User: The target is the type IV pilus biogenesis protein PilP from Enterobacteriaceae: MTASLPSVSEQPTSKNRKELPIIMEINGKDKRLNAVLRMADGRQTSVTTGSQLPGTSVTVKSISLSGVTLSDGTTLTF

The starting nanobody, numbered sequentially, is: QVQLQESGGGLVQPGGSLRLSCAASGFTVSKHAMGWFRQAPGKEREFVAASNWRRPRTNYADSVKGRFTISTDNAKNTVYLQMNSLNSGDTAVYYCAAEPSDYPYSSPSFGYIYWGQGTQVTVSS

Predicted complex (target, then binder):
Amino acid sequence: MTASLPSVSEQPTSKNRKELPIIMEINGKDKRLNAVLRMADGRQTSVTTGSQLPGTSVTVKSISLSGVTLSDGTTLTF
Amino acid sequence: QVQLQESGGGLVQPGGSLRLSCAASGFTVSKHAMGWFRQAPGKEREFVAASNWRRPRTNYADSVKGRFTISTDNAKNTVYLQMNSLNSGDTAVYYCAAEPSDYPYSSPSFGYIYWGQGTQVTVSS
Repeated sequence: MTASLPSVSEQPTSKNRKELPIIMEINGKDKRLNAVLRMADGRQTSVTTGSQLPGTSVTVKSISLSGVTLSDGTTLTF
Repeated sequence: QVQLQESGGGLVQPGGSLRLSCAASGFTVSKHAMGWFRQAPGKEREFVAASNWRRPRTNYADSVKGRFTISTDNAKNTVYLQMNSLNSGDTAVYYCAAEPSDYPYSSPSFGYIYWGQGTQVTVSS
């Protein structure tokens, strides 16, 4: 029973905010949108549905007016 | 029932300005991702501008940056596209678009976009 409690003190606070890509731009056609993402290392990369994020096995699942969804379940929003 | 109605299109000289309006009913624009697309004859409909009013960030196609501005009047539930320094490449039918505000964290309505009927913008001398 006591083993089920998470340890909150070990979680680094800056990890969650600086490691996610940031949507810089949405462009393209209404059925084939592109997104320009700023990666955690500062590089910008242009992606479309199916693109692999640099340095990862994660791919872009969808791009819309609301944001970008990734194959690992992550959702990036404006 | 969700409805989007564009207005404000017309004929304008190069270098001129127009403001398009998109009156929305059936939902609240301040809680949705809103955008503008345009379609020139013989071309696919292309992205122009968007804003996610829940996180007020705006985004513009490269071809319109610095010339077009997306904005809203929440009291009128209306989204605007101010278009300045128009050129012949801006001639198109302009469409307002909306996505549900609970996307992307909720139901499979993801990727569903409501469209207006369009308003024609023609730039010619």

Model: The structures and binding effects discussed here may be plausible, but all are computed rather than measured.

User: The first trial changes the binder's glutamate 99 to tyrosine and phenylalanine 110 to asparagine, both in CDR3. Glu99 hydrogen-bonds to target Ser64, Leu65 and Ser66, while Phe110 rests against target Ser62, Ser64 and Thr69. Would this mature affinity?

Model: No, it erodes predicted affinity, and no reliable binding arrangement emerges. Losing either the carboxylate's hydrogen bonds or the ring's packing could be responsible.

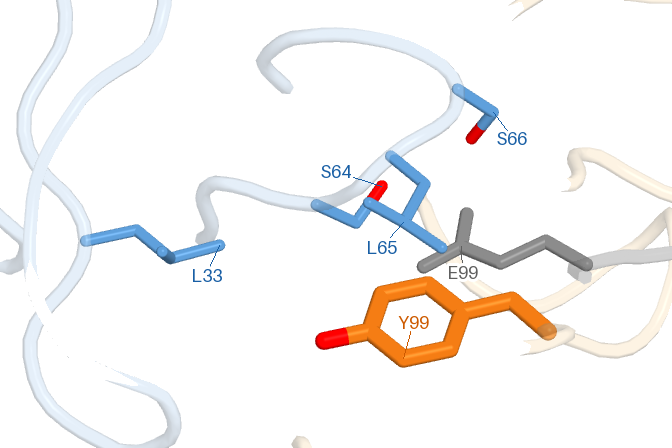
Glutamate 99 to tyrosine near target Leu33, Ser64, Leu65 and Ser66, with the old side chain gray, the new one orange and the target blue. Only one of the repeated predictions is pictured each time, with dashes for its possible hydrogen bonds; the description keeps to bonds found in a majority of the models.

User: Are glycine 35 to leucine in CDR1 and asparagine 59 to alanine in CDR2 deleterious? Gly35 grazes target Leu65, and Asn59 bonds to the target's Ile26 backbone.

Model: Yes, they are predicted to be deleterious, leaving the placement uncertain. Alanine cannot supply that side-chain bond, and leucine may crowd the space glycine leaves.

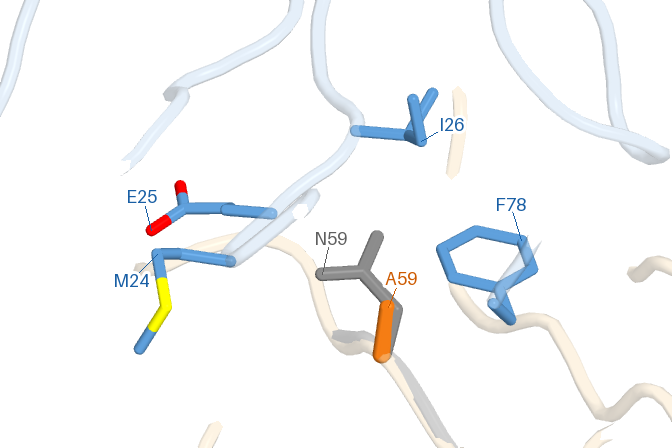
Asparagine 59 to alanine, overlaid on the parent pose near target Glu25 and Ile26.

User: Tell me whether glutamate 99 to arginine, tyrosine 103 to phenylalanine and tyrosine 105 to aspartate affect binding. Of these CDR3 residues, Glu99 holds the target's serine loop, Tyr103 has no lasting contact, and Tyr105 touches target Thr75.

Model: They seem to: predicted binding weakens, without a dependable pose. Arginine donates hydrogen bonds where glutamate accepts them, a likely mismatch for the target's backbone NH groups.

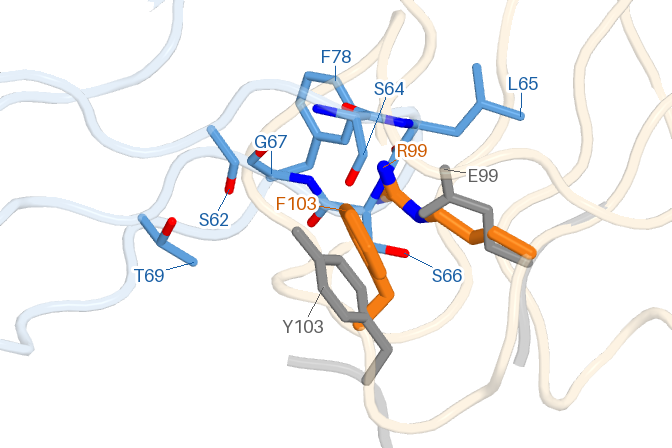
Tyrosine 103 to phenylalanine and glutamate 99 to arginine, overlaid on the parent pose near target Ser64, Leu65 and Ser66.

User: Tag this trial better, worse or tie: arginine 55 to tyrosine, glutamate 99 to glycine and proline 104 to leucine. Arg55, in CDR2, lies against target Phe78, Glu99 grips the serine loop, and Pro104 meets target Thr77.

Model: Worse, by prediction, with no settled pose. Glycine removes the bonding side chain altogether, though the other mutations may contribute.

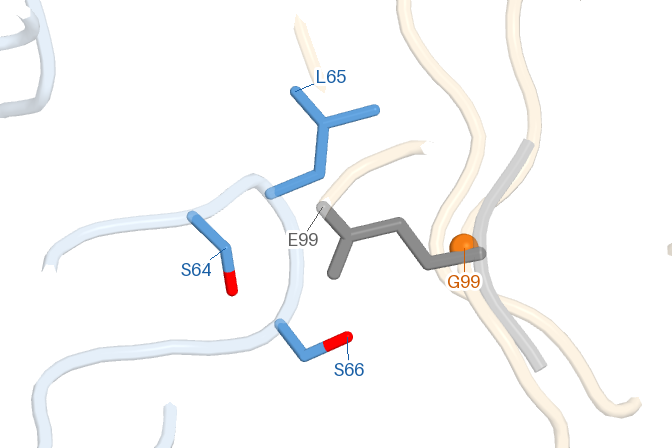
Glutamate 99 to glycine, overlaid on the parent pose near target Ser64, Leu65 and Ser66.

User: What is your verdict on asparagine 52 to tyrosine in CDR2 and serine 106 to glycine in CDR3? Asn52 touches target Phe78, and Ser106 has no regular partner.

Model: A predicted help, and both enter the parent sequence. Tyr52 bonds to the target's Leu65 backbone and packs against Leu65, Ser66 and Phe78. Binder Ala50 also reaches Leu65, while Asn59 loses its packing on target Ile26. Tyrosine's reach and hydroxyl offer a plausible explanation, but Gly106, which makes no contact, could influence loop shape.

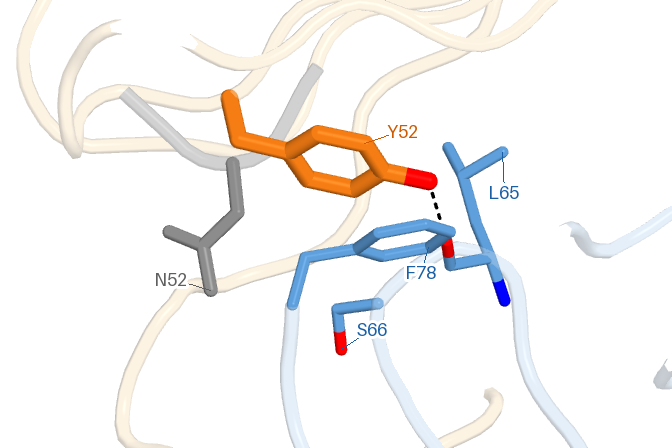
Asparagine 52 to tyrosine beside target Leu65, Ser66 and Phe78.

User: Indicate whether lysine 31 to aspartate in CDR1 and threonine 58 to arginine in CDR2 raise, lower or preserve binding. Neither residue consistently touches the target.

Model: They raise predicted binding and are carried forward. Neither new side chain makes steady contact, but neighbouring Arg57 gains a bond to the target's Met24 backbone, suggesting an indirect effect.

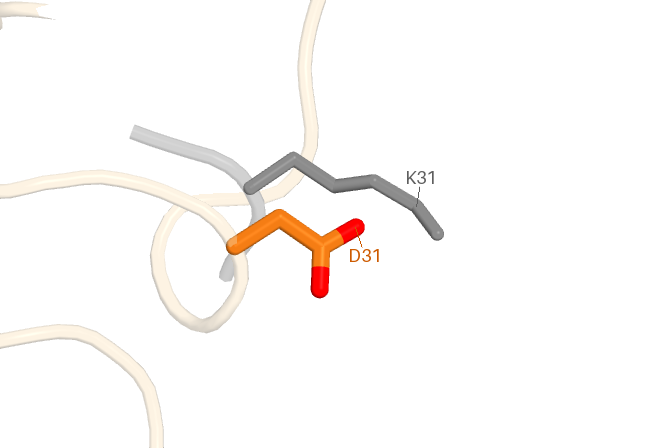
Lysine 31 to aspartate, with no target residue near enough to draw.

User: Would serine 107 to leucine and phenylalanine 110 to leucine be affinity-maturing? Ser107 sits clear of the target, while Phe110 now covers target Ser62, Ser64, Gly67, Val68 and Thr69.

Model: No, modelled affinity erodes. Neither leucine keeps hold of the target. A flat ring probably suits this surface of small side chains better than a branched group.

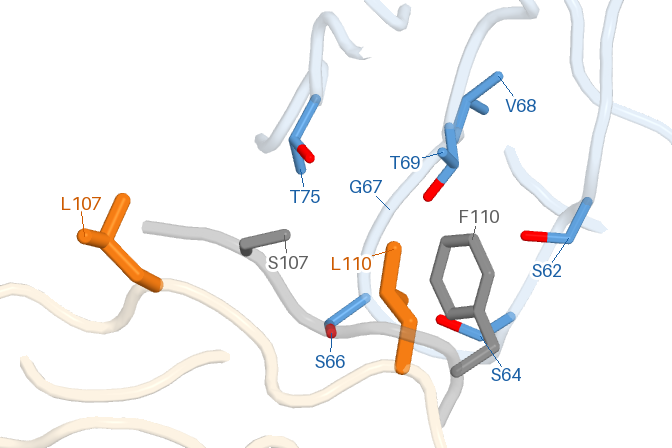
Phenylalanine 110 to leucine and serine 107 to leucine near target Ser62, Ser64, Gly67 and Thr69.

User: Are tyrosine 52 to tryptophan and phenylalanine 110 to arginine deleterious? Tyr52 contacts target Leu65, Ser66 and Phe78, and Phe110 covers the same patch as before.

Model: Yes, according to the prediction. Trp52 keeps the Leu65 bond and Phe78 packing but loses Ser66, while Arg110 disengages. The larger loss of contact points toward position 110, without isolating it.

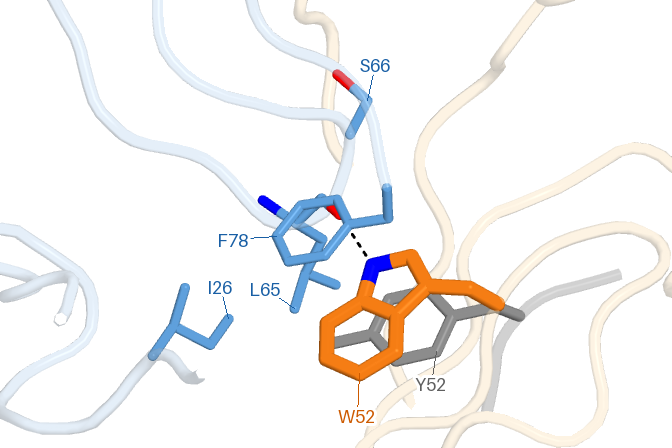
Tyrosine 52 to tryptophan near target Leu65, Ser66 and Phe78.

User: Do tyrosine 52 to leucine and proline 108 to asparagine affect binding? Tyr52 bonds to target Leu65, and Pro108, in CDR3, just brushes target Thr75.

Model: They seem to: computed binding weakens greatly, and the docking becomes unclear. Leucine has no side-chain hydrogen-bond donor, and removing proline may loosen CDR3.

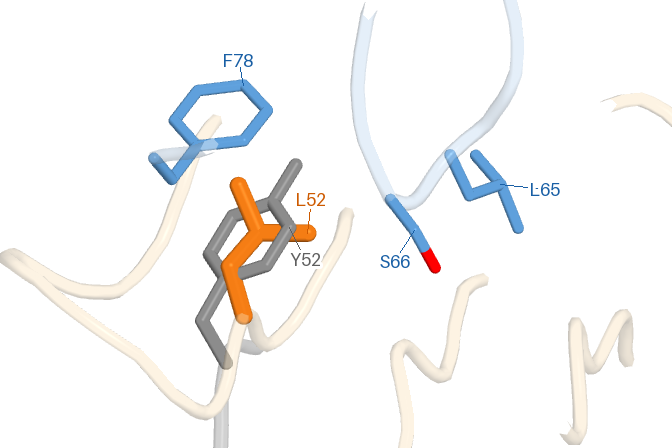
Tyrosine 52 to leucine near target Leu65, Ser66 and Phe78.

User: Better, worse or tie for arginine 55 to glutamate and phenylalanine 110 to tyrosine? Arg55 bonds to the target's Phe78 backbone, and Phe110 lies on the patch around target Gly67.

Model: Worse, as modelled. Glu55 touches Phe78 without the bond, Tyr110 makes no stable contact, and Arg57 loses its bond to target Met24. Phe78 ends the modelled chain, so its terminal carboxylate may favor arginine. Tyr110's detachment suggests that a ring alone is insufficient.

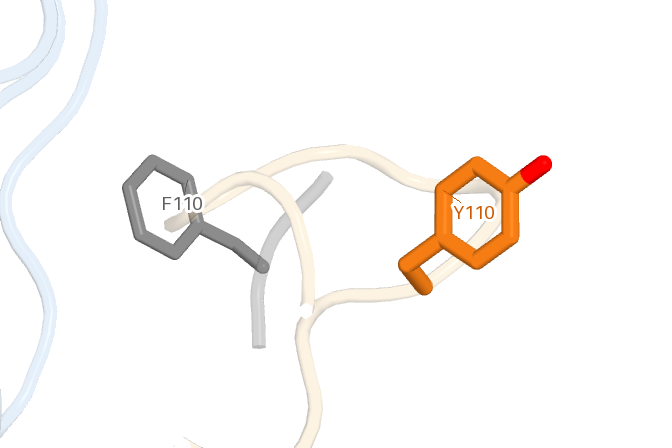
Phenylalanine 110 to tyrosine, with the parent overlaid on the new pose and no target residue near enough to draw.

User: Are proline 100 to histidine, phenylalanine 110 to serine and isoleucine 113 to phenylalanine a help, a hindrance or neither? Of these CDR3 residues, only Phe110 steadily touches the target, around Gly67.

Model: A predicted hindrance. Phe113 and Tyr52 gain packing on target Leu65, but His100 and Ser110 hold nothing. The gains apparently fail to offset the missing ring at 110.

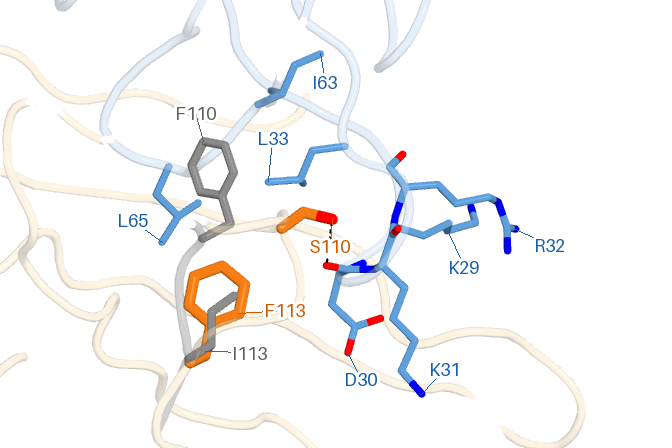
Phenylalanine 110 to serine and isoleucine 113 to phenylalanine, with the parent overlaid on the new pose near target Leu33, Ile63 and Leu65.

User: Do tyrosine 52 to tryptophan, asparagine 59 to phenylalanine and glutamate 99 to tryptophan raise, lower or preserve binding? The old residues bond to target Leu65, Ile26 and the serine loop, respectively.

Model: They lower predicted binding sharply, leaving no trustworthy pose. Trp52 kept its bond earlier, so bulky rings replacing the polar groups at 59 and 99 are likelier causes.

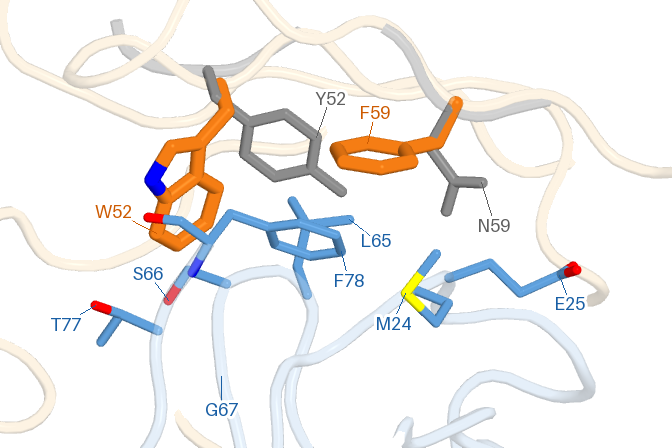
Tyrosine 52 to tryptophan and asparagine 59 to phenylalanine, overlaid on the parent pose near target Glu25, Leu65 and Phe78.

User: Would tyrosine 52 to asparagine, arginine 57 to isoleucine and phenylalanine 110 to leucine mature affinity? Tyr52 bonds to target Leu65 and Arg57 to target Met24. Both touch target Phe78, while Phe110 covers its usual patch.

Model: No, expected affinity erodes. Asn52 only skims target Ser66, and Ile57 and Leu110 let go. The binder shifts, probably for lack of these supports: framework Phe37 moves from target Asp30 to Ile26 and Asn27, and Glu44 loses its salt bridge to target Arg32.

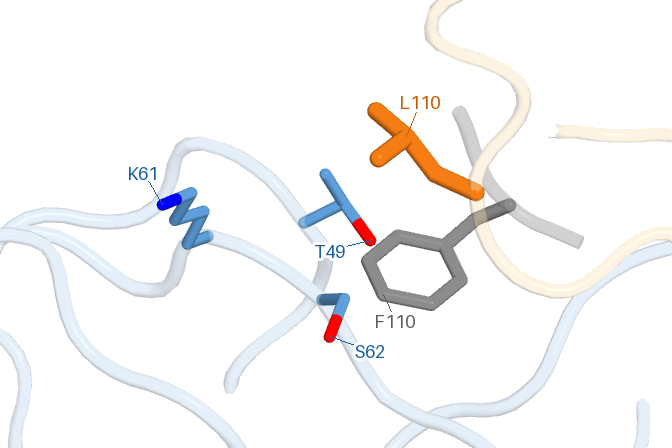
Phenylalanine 110 to leucine, with the parent overlaid on the new pose near target Thr49, Lys61 and Ser62.

User: Are proline 100 to glycine, serine 101 to proline and aspartate 102 to arginine deleterious? None of these CDR3 residues has a persistent target contact.

Model: No, they are predicted to be advantageous, and all join the parent sequence. Arg102 lightly touches target Thr77 and Phe78, and binder Trp53 gains packing on Phe78. Moving the proline may reshape the loop, and positive charge may suit the target's terminus, but their contributions cannot be separated.

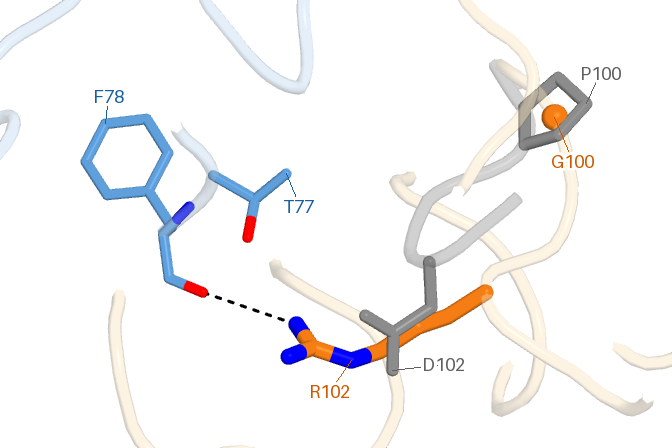
Aspartate 102 to arginine and proline 100 to glycine near target Thr77 and Phe78.

User: Tell me whether arginine 57 to isoleucine and glutamate 99 to alanine affect binding. Arg57 now bonds to the target's Ile23 and Met24 backbone, and Glu99 still holds the serine loop.

Model: They seem to: predicted binding weakens severely, with no convincing placement. Neither new side chain can hydrogen-bond, so two anchors are probably lost together.

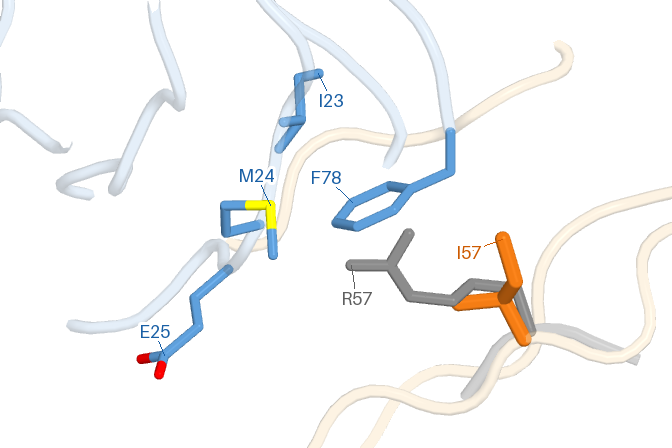
Arginine 57 to isoleucine, overlaid on the parent pose near target Ile23, Met24 and Phe78.

User: How would you tag methionine 34 to tyrosine with arginine 55 to leucine? Met34, in CDR1, grazes target Leu65, while Arg55 bonds to and packs against target Phe78.

Model: Worse, in the prediction. Tyr34 still only grazes Leu65. Leu55 keeps the packing without the bond, and binder Asn59 slips off Phe78, suggesting that nonpolar contact cannot replace arginine here.

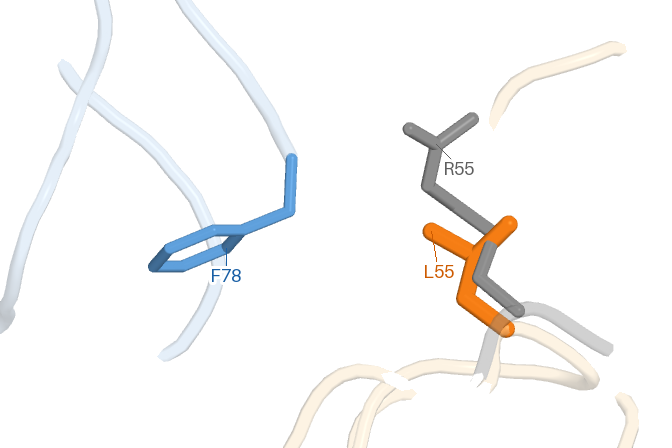
Arginine 55 to leucine beside target Phe78.

User: Your verdict on arginine 57 to isoleucine with glutamate 99 to asparagine? The old residues bond to the target's Ile23 and Met24 and its serine loop, respectively.

Model: A major predicted hindrance, with the pose unresolved. Asparagine does not rescue the pairing with Ile57, perhaps because it is shorter than glutamate and uncharged.

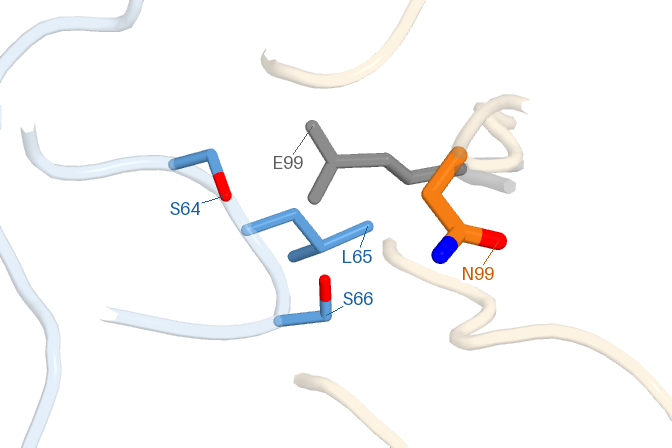
Glutamate 99 to asparagine, overlaid on the parent pose near target Ser64, Leu65 and Ser66.

User: Indicate whether alanine 33 to serine, tyrosine 52 to asparagine and arginine 55 to phenylalanine raise, lower or preserve binding. Ala33, in CDR1, nestles against target Leu65 and Ser66, while Tyr52 and Arg55 bond to the target backbone at Leu65 and Phe78.

Model: They lower computed binding steeply, and no clear pose remains. Both bonds are probably lost, and serine adds polarity beside a hydrophobic side chain.

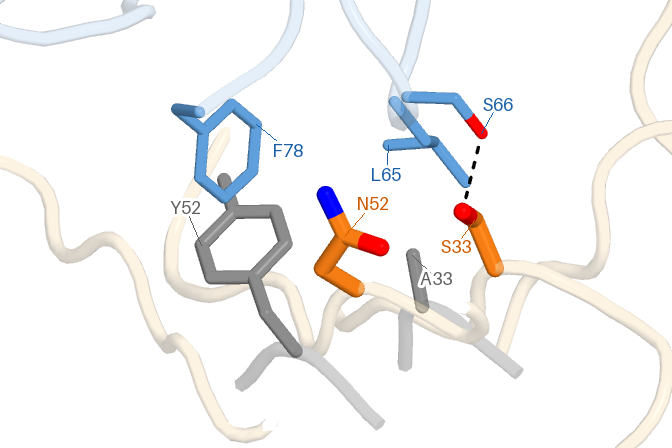
Tyrosine 52 to asparagine and alanine 33 to serine near target Leu65, Ser66 and Phe78.

User: Which design is best overall, and what does this target want?

Model: The best combines the mutations to Asp31, Tyr52, Arg58, Gly100, Pro101, Arg102 and Gly106. It is predicted to bind far better than the start, with moderate confidence in its interface: QVQLQESGGGLVQPGGSLRLSCAASGFTVSDHAMGWFRQAPGKEREFVAASYWRRPRRNYADSVKGRFTISTDNAKNTVYLQMNSLNSGDTAVYYCAAEGPRYPYGSPSFGYIYWGQGTQVTVSS

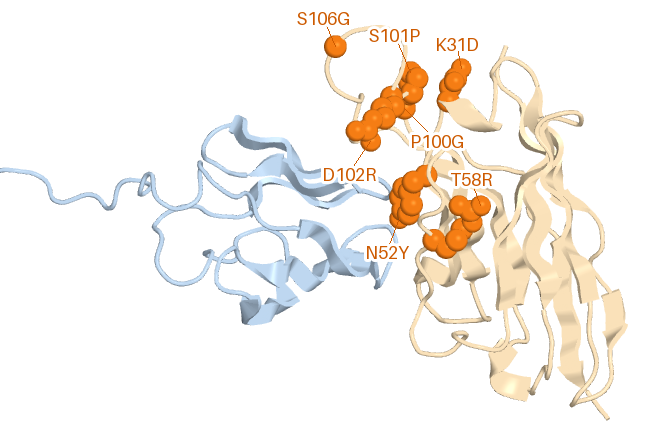
The final complex, with the target pale blue, the binder pale orange and side chains differing from the start as orange spheres.

The predictions favor a hydrogen-bonding carboxylate at binder position 99 for target Ser64 to Ser66, supported by a small Ala33 and by Tyr52's ring and hydroxyl. They favor Arg55, Arg57 and Asn59 for the target backbone at Phe78, Ile23, Met24 and Ile26, with Trp53 against Phe78 and Phe110 finishing against target Gly67 and Thr75.

The framework, never mutated here, also carries the interface. Phe37 and Phe47 pack on target Leu65, while Glu44, Arg45, Glu46 and Lys65 pair with target Arg32, Asp30, Lys29 and Glu25, respectively.

The predictions discourage replacing Glu99 or Phe110, or trading the CDR2 hydrogen-bond donors for nonpolar side chains, although every such mutation came with others. They leave more room for change at loop positions with little direct contact.